A nanobody against an unannotated Rhodoluna protein

The target is an unannotated protein from Rhodoluna, possibly a single domain of it: MSKPSVLFICVHNAGKSQTAEALMKHLVGDEITVYSAGTGPDEKLAADAVLALAEIGVEVTDQFPKAIDEAILKSVDRVVILGDQAKVESIEGMKAEIETWLIIEPKEMGIQGEQRAAMVRDEILERVEQLAEELLG

The starting nanobody, numbered sequentially rather than by an antibody scheme, is: QVQLVETGGGLVQPGGSLRLSCAASGFPFRYSWMGWARQVPGKGLEWVSRILSSGITRYQDSVKGRFTISRDNAKSTVYLQMNSLKPEDTAVYYCAKIAPGNRKAYDLWGQGTQVTVSS

Predicted structure:
């Protein structure tokens, strides 16, 4: 019997989806298998996202931007797109339906810098905590 | 120093109320998952409630609707409001920090506070 599993997706797999992966691994990584990917991955992690995680004691290790792996997409229990820009079509044999989390965009409200990254991190944290409780019952 | 200190236990009649407090120090409380467990005489330790850093709460079925867990991040304090108390709620109540990685593992415990519900 395998652990429950989730794939977090955004466009670049540098900020939002990496944040979700890091947070869920930190909180319940012994109980849930966690992946992330991008529809158009960047070359490196977003520095502000990594710093915002470090502020709350969450270390990002062995994570890097990467494209969606079809085998992972097919096999995970939950697939979550963060934001409204990444477009992912269902493929034959997928276990999960694709769901979307609309994440606050503080830049649109004039909030920038470290405060912006912390607000995004904290909203993702709330969503990740809720998902973890759903997956583990 | 890292510690959890419970207060607020005591003797109360059935139907009464108590509010437990747990003062935390020495760790990043705001982003920690916290909970309450209880040791019932002659039985093992059982979880009562947990509260996540975002404020999401969970309760054991036997206390749902009667107990409310809450947190005050500015004071690094967790509370358990216990209403409509029954004799079967008699136990030593422990505040606990939930370990990263496994929500059923606790890595810090308080000393406990006695709650006795009796006529």
């Amino acid at each position: 019997m395998s652990k429950p599993s989730v794939l977090f997706i955004c466009v670049h797999n540098a900020g939002k989806s990496q944040t979700a992966e890091a947070l869920m691994k930190h909180l319940v990584g012994d109980e849930i298998t966690v992946y992330s990917a991008g529809t158009g991955p960047d070359e490196k992690l977003a520095a502000d996202a990594v710093l915002a995680l470090a502020e709350i004691g969450v270390e990002v290790t062995d994570q890097f931007p990467k494209a969606i792996d079809e085998a992972i997409l097919k096999s995970v229990d939950r697939v979550v797109i963060l934001g409204d820009q990444a477009k992912v079509e269902s493929i034959e044999g997928m276990k999960a339906e694709i769901e979307t989390w609309l994440i606050i965009e503080p830049k649109e409200m004039g909030i920038q810098g470290e405060q912006r990254a912390a607000m995004v991190r904290d909203e993702i944290l709330e969503r990740v905590e809720q998902l973890a409780e759903e997956l583990l019952g | 120093q890292v510690q959890l200190v419970e207060t607020g236990g005591g003797l109360v009649q059935p139907g009464g109320s108590l509010r437990l407090s747990c003062a935390a120090s020495g760790f990043p409380f705001r982003y920690s998952w916290m909970g309450w467990a209880r040791q019932v005489p002659g039985k093992g330790l059982e979880w009562v409630s947990r509260i996540l850093s975002s404020g999401i709460t969970r309760y054991q079925d036997s206390v749902k609707g009667r107990f409310t867990i809450s947190r005050d991040n500015a004071k690094s304090t967790v509370y358990l409001q216990m209403n409509s108390l029954k004799p079967e709620d008699t136990a030593v109540y422990y505040c606990a920090k939930i370990a990263p990685g496994n929500r059923k593992a606790y890595d810090l415990w308080g000393q406990g506070t006695q709650v006795t519900v009796s006529s």

Every structure and every effect on binding described here comes from computation, not experiment.

Can you say whether Y31H/I56R/R58N in the binder raises predicted binding? It doesn't; it lowers it sharply. In the starting design, binder Y31 rests against target I56, D122 and L125 and hydrogen-bonds to R121 and D122. The binder's own I56 lies against target E129 and Q130, and its R58 forms a salt bridge with target E133. The variant cannot be placed reliably, and no single substitution can be blamed. The starting design remains the parent, the best design so far, on which the next trial builds.

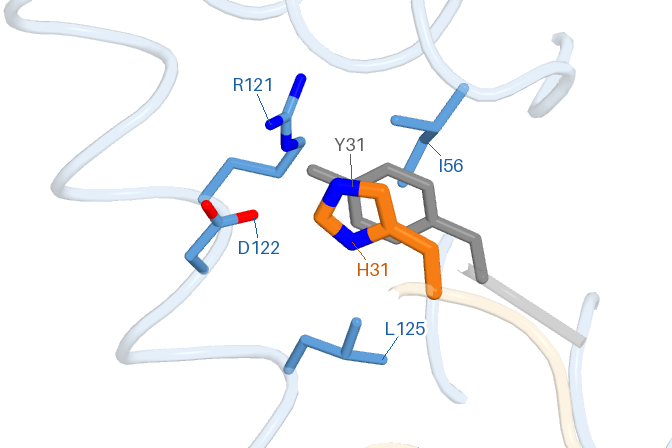
Y31H near target I56, R121, D122 and L125, with the old side chain gray, the new one orange and the target's residues blue. Only one of the repeated predictions is pictured each time, with dashes for its possible hydrogen bonds; only those that persist from model to model count as bonds in the text.

Can you tell me if Y31I/G101A/R103Y compromises binding? Yes, predicted binding is compromised. The binder shifts, and its I31, unable to make tyrosine's hydrogen bonds, settles against target H26, L27, V58 and L125. Binder G101 makes backbone hydrogen bonds with target H26, L27 and D30, whereas alanine only grazes E31. At binder position 103, the salt bridge to target E133 becomes a hydrogen bond. Any of these changes could contribute.

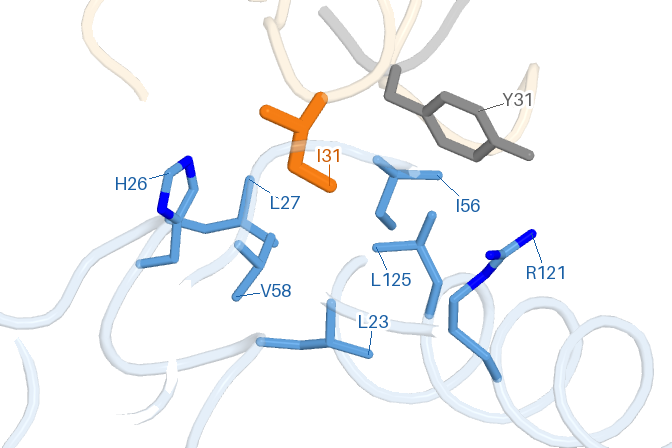
Y31I among target H26, L27, I56, V58 and L125.

Does the L52E variant enhance binding to the target? No, it greatly reduces predicted binding, and no dependable pose emerges. Binder L52 lies against target E129 and E133, so a glutamate here probably suffers repulsion from both acids.

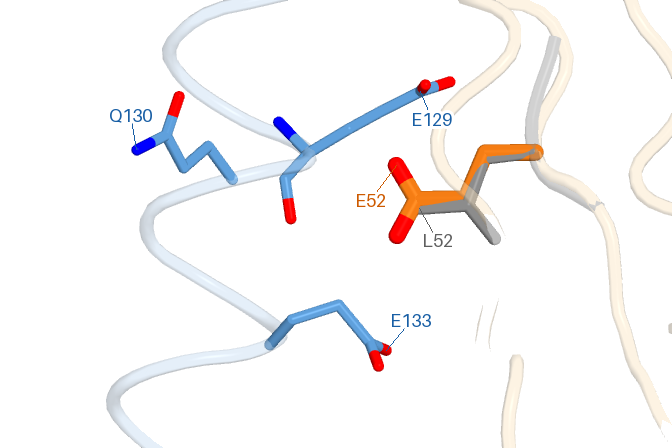
L52E laid onto the parent's pose, beside target E129, Q130 and E133.

How would you characterise the outcome of Y31M/W33Q/R103K? Binding is predicted to be impaired. In a shifted pose, binder M31 finds a largely nonpolar patch but lacks tyrosine's hydrogen bonds. Binder W33 covers target L27, V28 and E129 and hydrogen-bonds to E129, while glutamine hardly reaches E133. Binder K103 has no lasting partner. Losing the aromatic rings may matter, but this trial cannot separate the effects.

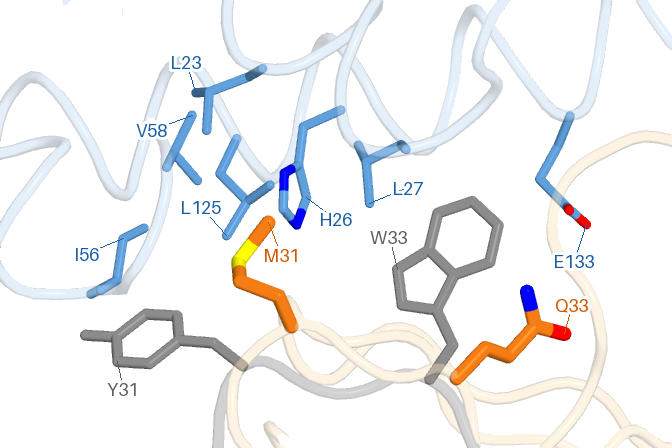
Y31M and W33Q with target H26, L27, I56, V58, L125 and E133.

Does W33K bring about stronger binding than the parent's? No, modelled binding weakens severely, and the binder's placement becomes uncertain. A positive charge near target E129 might look attractive, but a thin, flexible lysine probably cannot replace a broad ring against target L27 and V28.

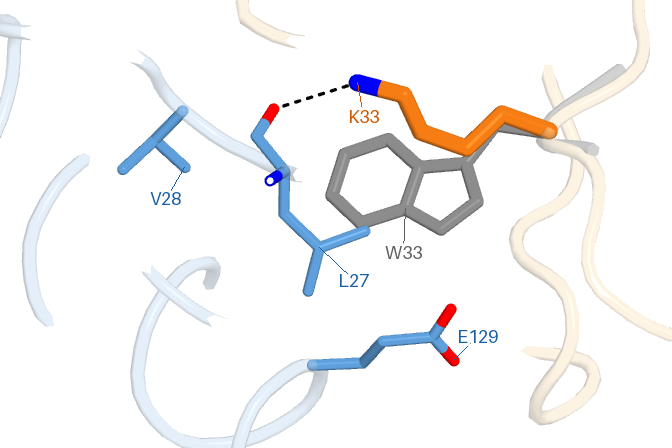
W33K beside target L27, V28 and E129.

Would you say that R103K alone raises binding? It doesn't; predicted binding falls. Lysine keeps the salt bridge with target E133 and the backbone hydrogen bond to E31. It gives up arginine's packing and hydrogen bond with target L136, bonding to the backbone of G137 instead. Since the charge survives, the lost contact with L136 may be what matters.

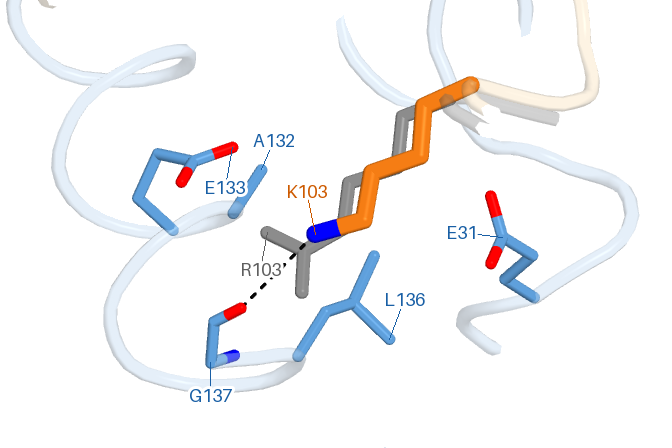
R103K near target E31, E133, L136 and G137.

Who can tell me if R103L compromises binding? It doesn't; it strengthens predicted binding. Leucine abandons arginine's polar contacts, including the salt bridge, and nestles against target L27 and V28. Covering these nonpolar side chains plausibly repays more than an ion pair that must compete with water. The R103L variant becomes the parent.

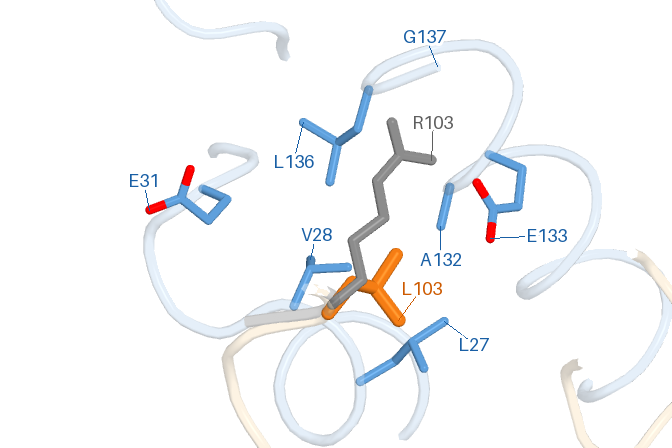
R103L with target L27, V28, E31, E133 and L136.

Does the S54H variant enhance binding? No, it reduces computed binding. Histidine keeps the backbone hydrogen bond to target E129 and adds contacts with L125 and the backbone of D122, while binder N102 gains contact with target E31. However, serine's side-chain hydrogen bond to E129 disappears. A small, well-placed hydroxyl seems to be worth more than the extra reach.

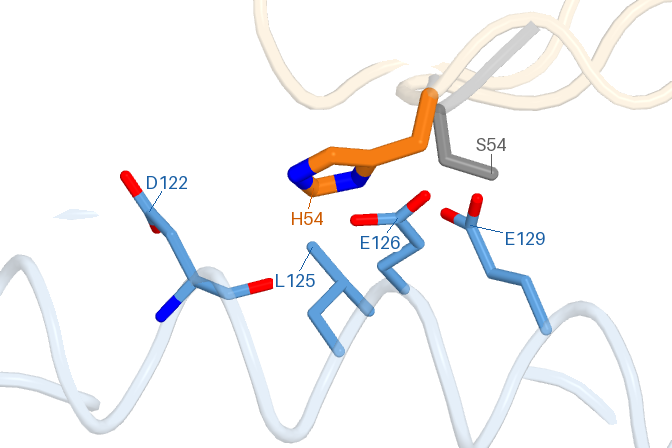
S54H beside target D122, L125, E126 and E129.

What outcome would you assign to L52E/P100N/L103E? Predicted binding is badly impaired, with no trustworthy pose. L52E is already very costly alone. The other substitutions put polar groups where binder P100 meets target H26 and binder L103 meets target L27 and V28, but their share of the damage is unknown.

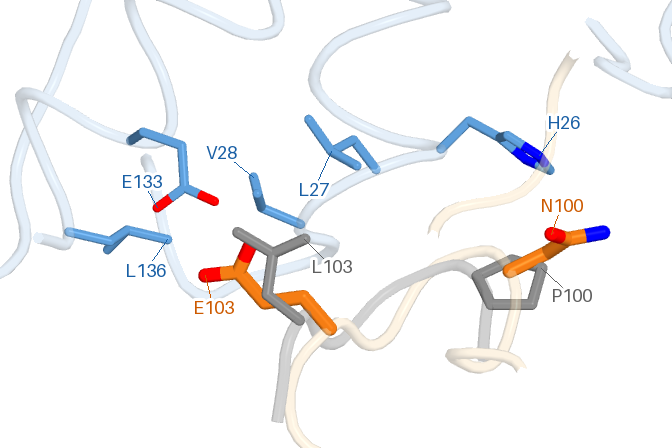
L103E and P100N laid onto the parent's pose, near target H26, L27, V28, E133 and L136.

Does L52Y/I56V/G101S give stronger binding than the parent's? No, binding is expected to be far weaker. Tyrosine adds bulk beside target E129 and E133, valine shortens a side chain spanning E129, Q130 and E133, and serine restricts a backbone that bonds to target H26 and L27. Without a reliable structure for the variant, these remain only possible causes.

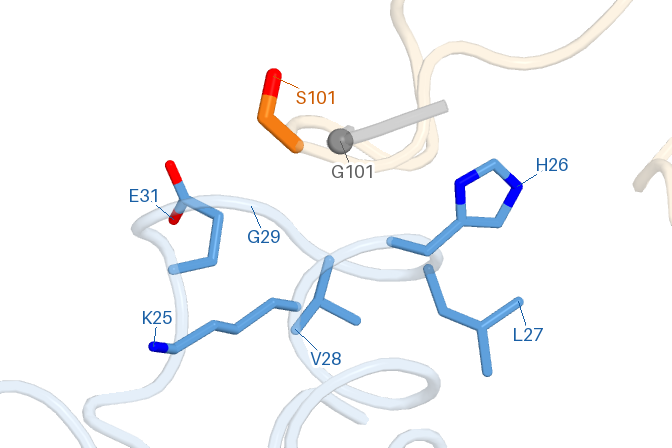
G101S near target K25, H26, L27, V28, G29 and E31.

Can you say whether L103I raises binding? It doesn't; it lowers predicted binding. Isoleucine loses leucine's contact with target L27 and V28 and makes only a backbone hydrogen bond to target E31. The two side chains are isomers, but isoleucine branches closer to the backbone, which may hinder its fit in this version of the binder's CDR3 loop.

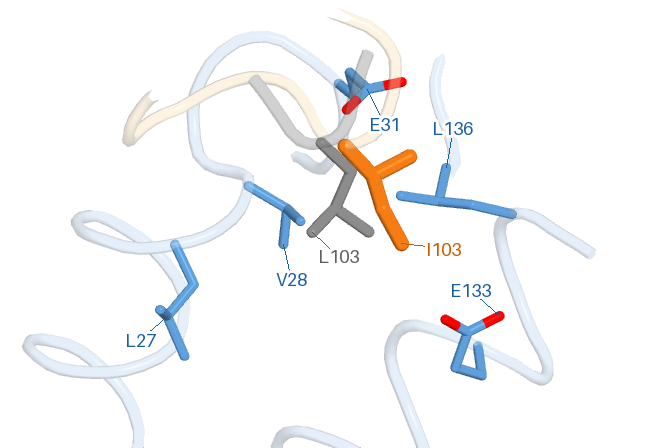
L103I with target L27, V28, E31, E133 and L136.

Can anyone tell me if R50Y compromises binding? Yes, modelled binding is severely compromised, and no convincing pose is found. Binder R50 forms a salt bridge with target E133, which neutral tyrosine cannot reproduce. Unlike the arginine at position 103, this one appears important, although a poor fit of the ring could also contribute.

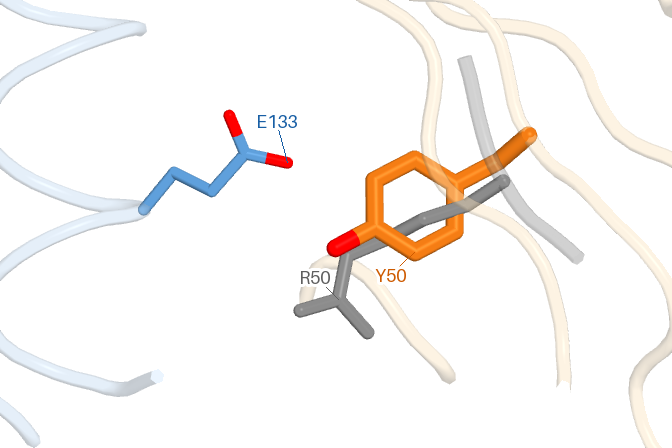
R50Y beside target E133.

Does the L52E/P100N/L103P variant enhance binding? No, predicted binding drops steeply, leaving the pose unresolved. Proline at binder position 103 constrains the backbone and removes the leucine that reaches target L27 and V28. Still, L52E could account for the drop by itself, so we learn little about its companions.

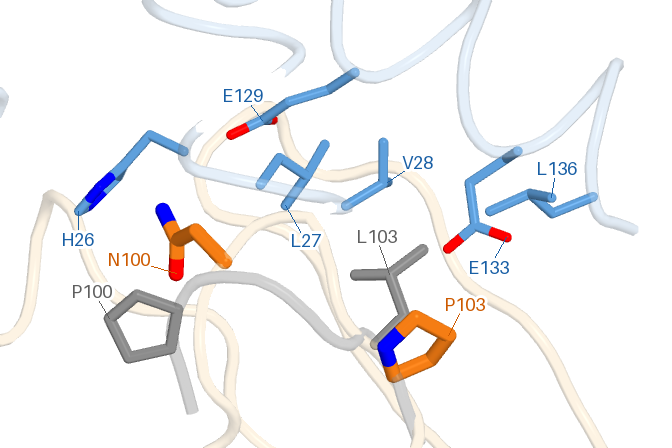
L103P and P100N laid onto the parent's pose, near target H26, L27, V28, E129 and E133.

How would you characterise the effect of Y31K/S53R/G101V? Computed binding is greatly impaired. All three original residues hydrogen-bond to the target: binder Y31 to R121 and D122, binder S53 to E129, and binder G101 to the backbone of H26 and L27. The variant has no reliable placement, so we cannot tell which disturbance matters most.

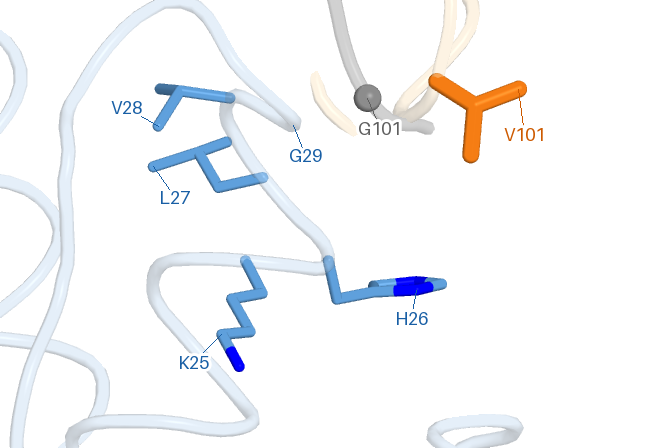
G101V laid onto the parent's pose, beside target K25, H26, L27, V28 and G29.

Does W33Y/G101Y/L103I bring about stronger binding than the parent's? Yes, much stronger binding is predicted. Binder Y33 stays against target H26 and L27 but hydrogen-bonds to H26 instead of E129. Binder Y101 lies across target K25 and H26 and keeps the backbone bond to H26. Binder I103 touches target L27, V28 and L136 and bonds backbone to backbone with L27. Elsewhere, binder L52 reaches target L27, and binder K104 gains a salt bridge with target E31.

Notice that isoleucine, unfavourable alone, now finds the nonpolar patch, which suggests that its neighbours change how the loop sits. All three substitutions carry forward into the new parent.

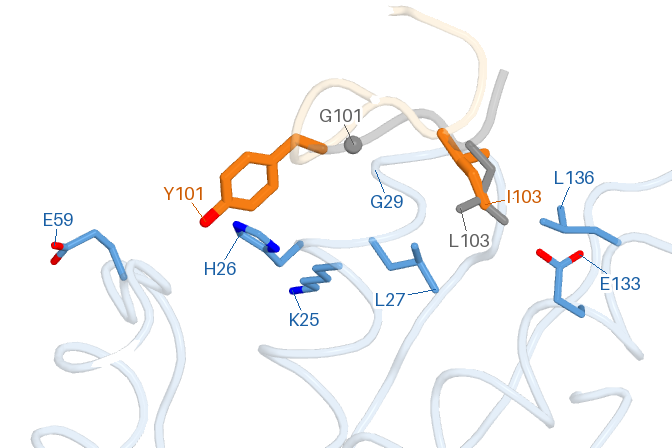
G101Y and L103I with target K25, H26, L27, G29, E133 and L136.

Would you say that P100D raises binding? It doesn't; predicted binding falls a long way. Proline rests on target H26, whereas aspartate makes no stable contact. Binder Y33 also loses its hold on target H26, and binder I103 leaves target V28. Proline's rigid ring probably helps to position these other contacts.

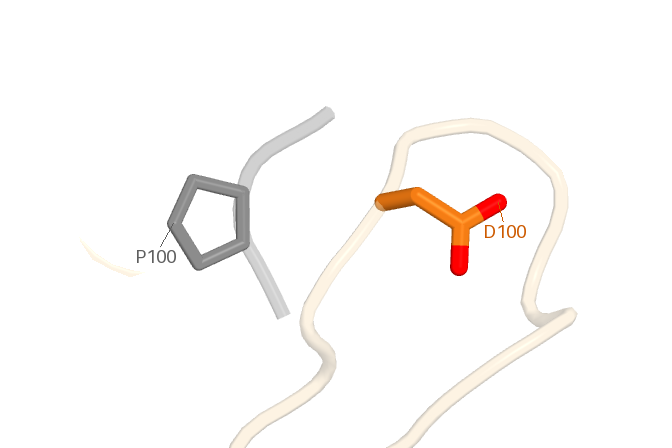
P100D with the parent laid onto the variant's pose, and no target residue near enough to be drawn.

Can you tell me if the reversion Y33W compromises binding? Yes, it does in the prediction. Tryptophan still covers target H26 and L27, but its hydrogen bond goes to E129 rather than H26, and binder K104 no longer lies against target E31. This trial isolates a benefit of tyrosine in the present parent, plausibly from its hydroxyl bonding to H26.

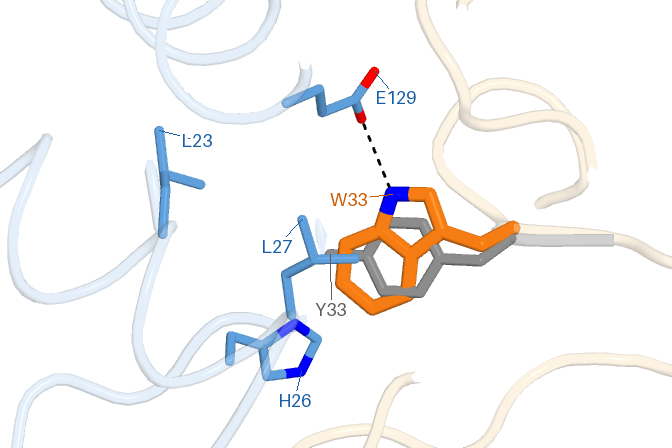
Y33W beside target L23, H26, L27 and E129.

Does the Y33W/I56L/Y101F variant enhance binding? No, it reduces modelled binding greatly. Binder W33 again lacks the hydrogen bond to target H26, and binder L56 retains target E133 but loses E129 and Q130. Binder F101 keeps tyrosine's contacts and adds target G29, and binder R30 pairs with target D122. Against that, binder L52 loses target L27, and binder R58 and I103 lose hydrogen bonds to the target's backbone. The drop exceeds that for Y33W alone, suggesting a further cost from I56L, Y101F or both.

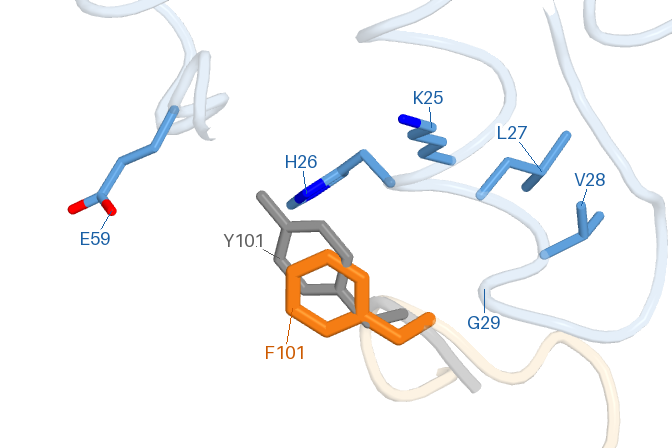
Y101F with target K25, H26, L27, V28, G29 and E59.

The best design overall carries W33Y/G101Y/R103I and is predicted to bind far better than the starting nanobody: QVQLVETGGGLVQPGGSLRLSCAASGFPFRYSYMGWARQVPGKGLEWVSRILSSGITRYQDSVKGRFTISRDNAKSTVYLQMNSLKPEDTAVYYCAKIAPYNIKAYDLWGQGTQVTVSS

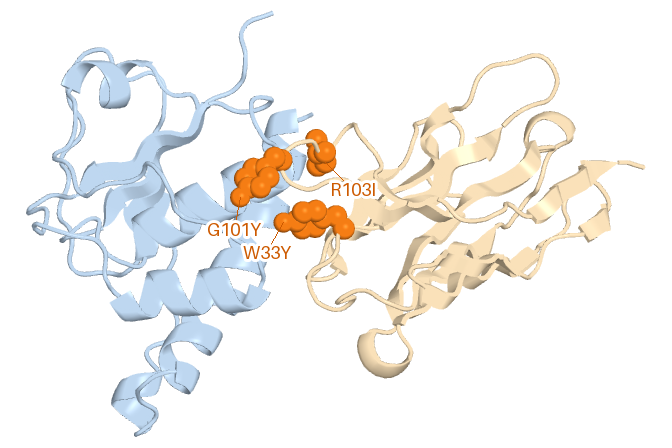
The whole final complex, with the target pale blue, the binder pale orange and the side chains of W33Y/G101Y/R103I as orange spheres.

So what does this target want from a binder? Around target K25, H26, L27 and V28, the predictions favour rings and nonpolar side chains: binder tyrosine at 33, proline at 100 and, as part of a combination, tyrosine at 101. Position 103 does best with an aliphatic side chain that reaches target L27 and V28. Leucine does so alongside binder W33 and G101, and isoleucine alongside the two tyrosines.

Along the target's acidic helix, from D122 to E133, the predictions favour keeping binder R50 for its salt bridge, L52 for packing and S54 for its small hydrogen-bonding side chain. Binder Y31, S53, I56 and R58 also line this helix, though they are changed only in combinations, so their individual requirements are less certain.

The predictions argue against acids at binder positions 52 and 100, lysine at 33, tyrosine at 50 and histidine at 54. Above all, they favour side chains that fit their local patch, and they do not reward positive charge simply because the target is acidic.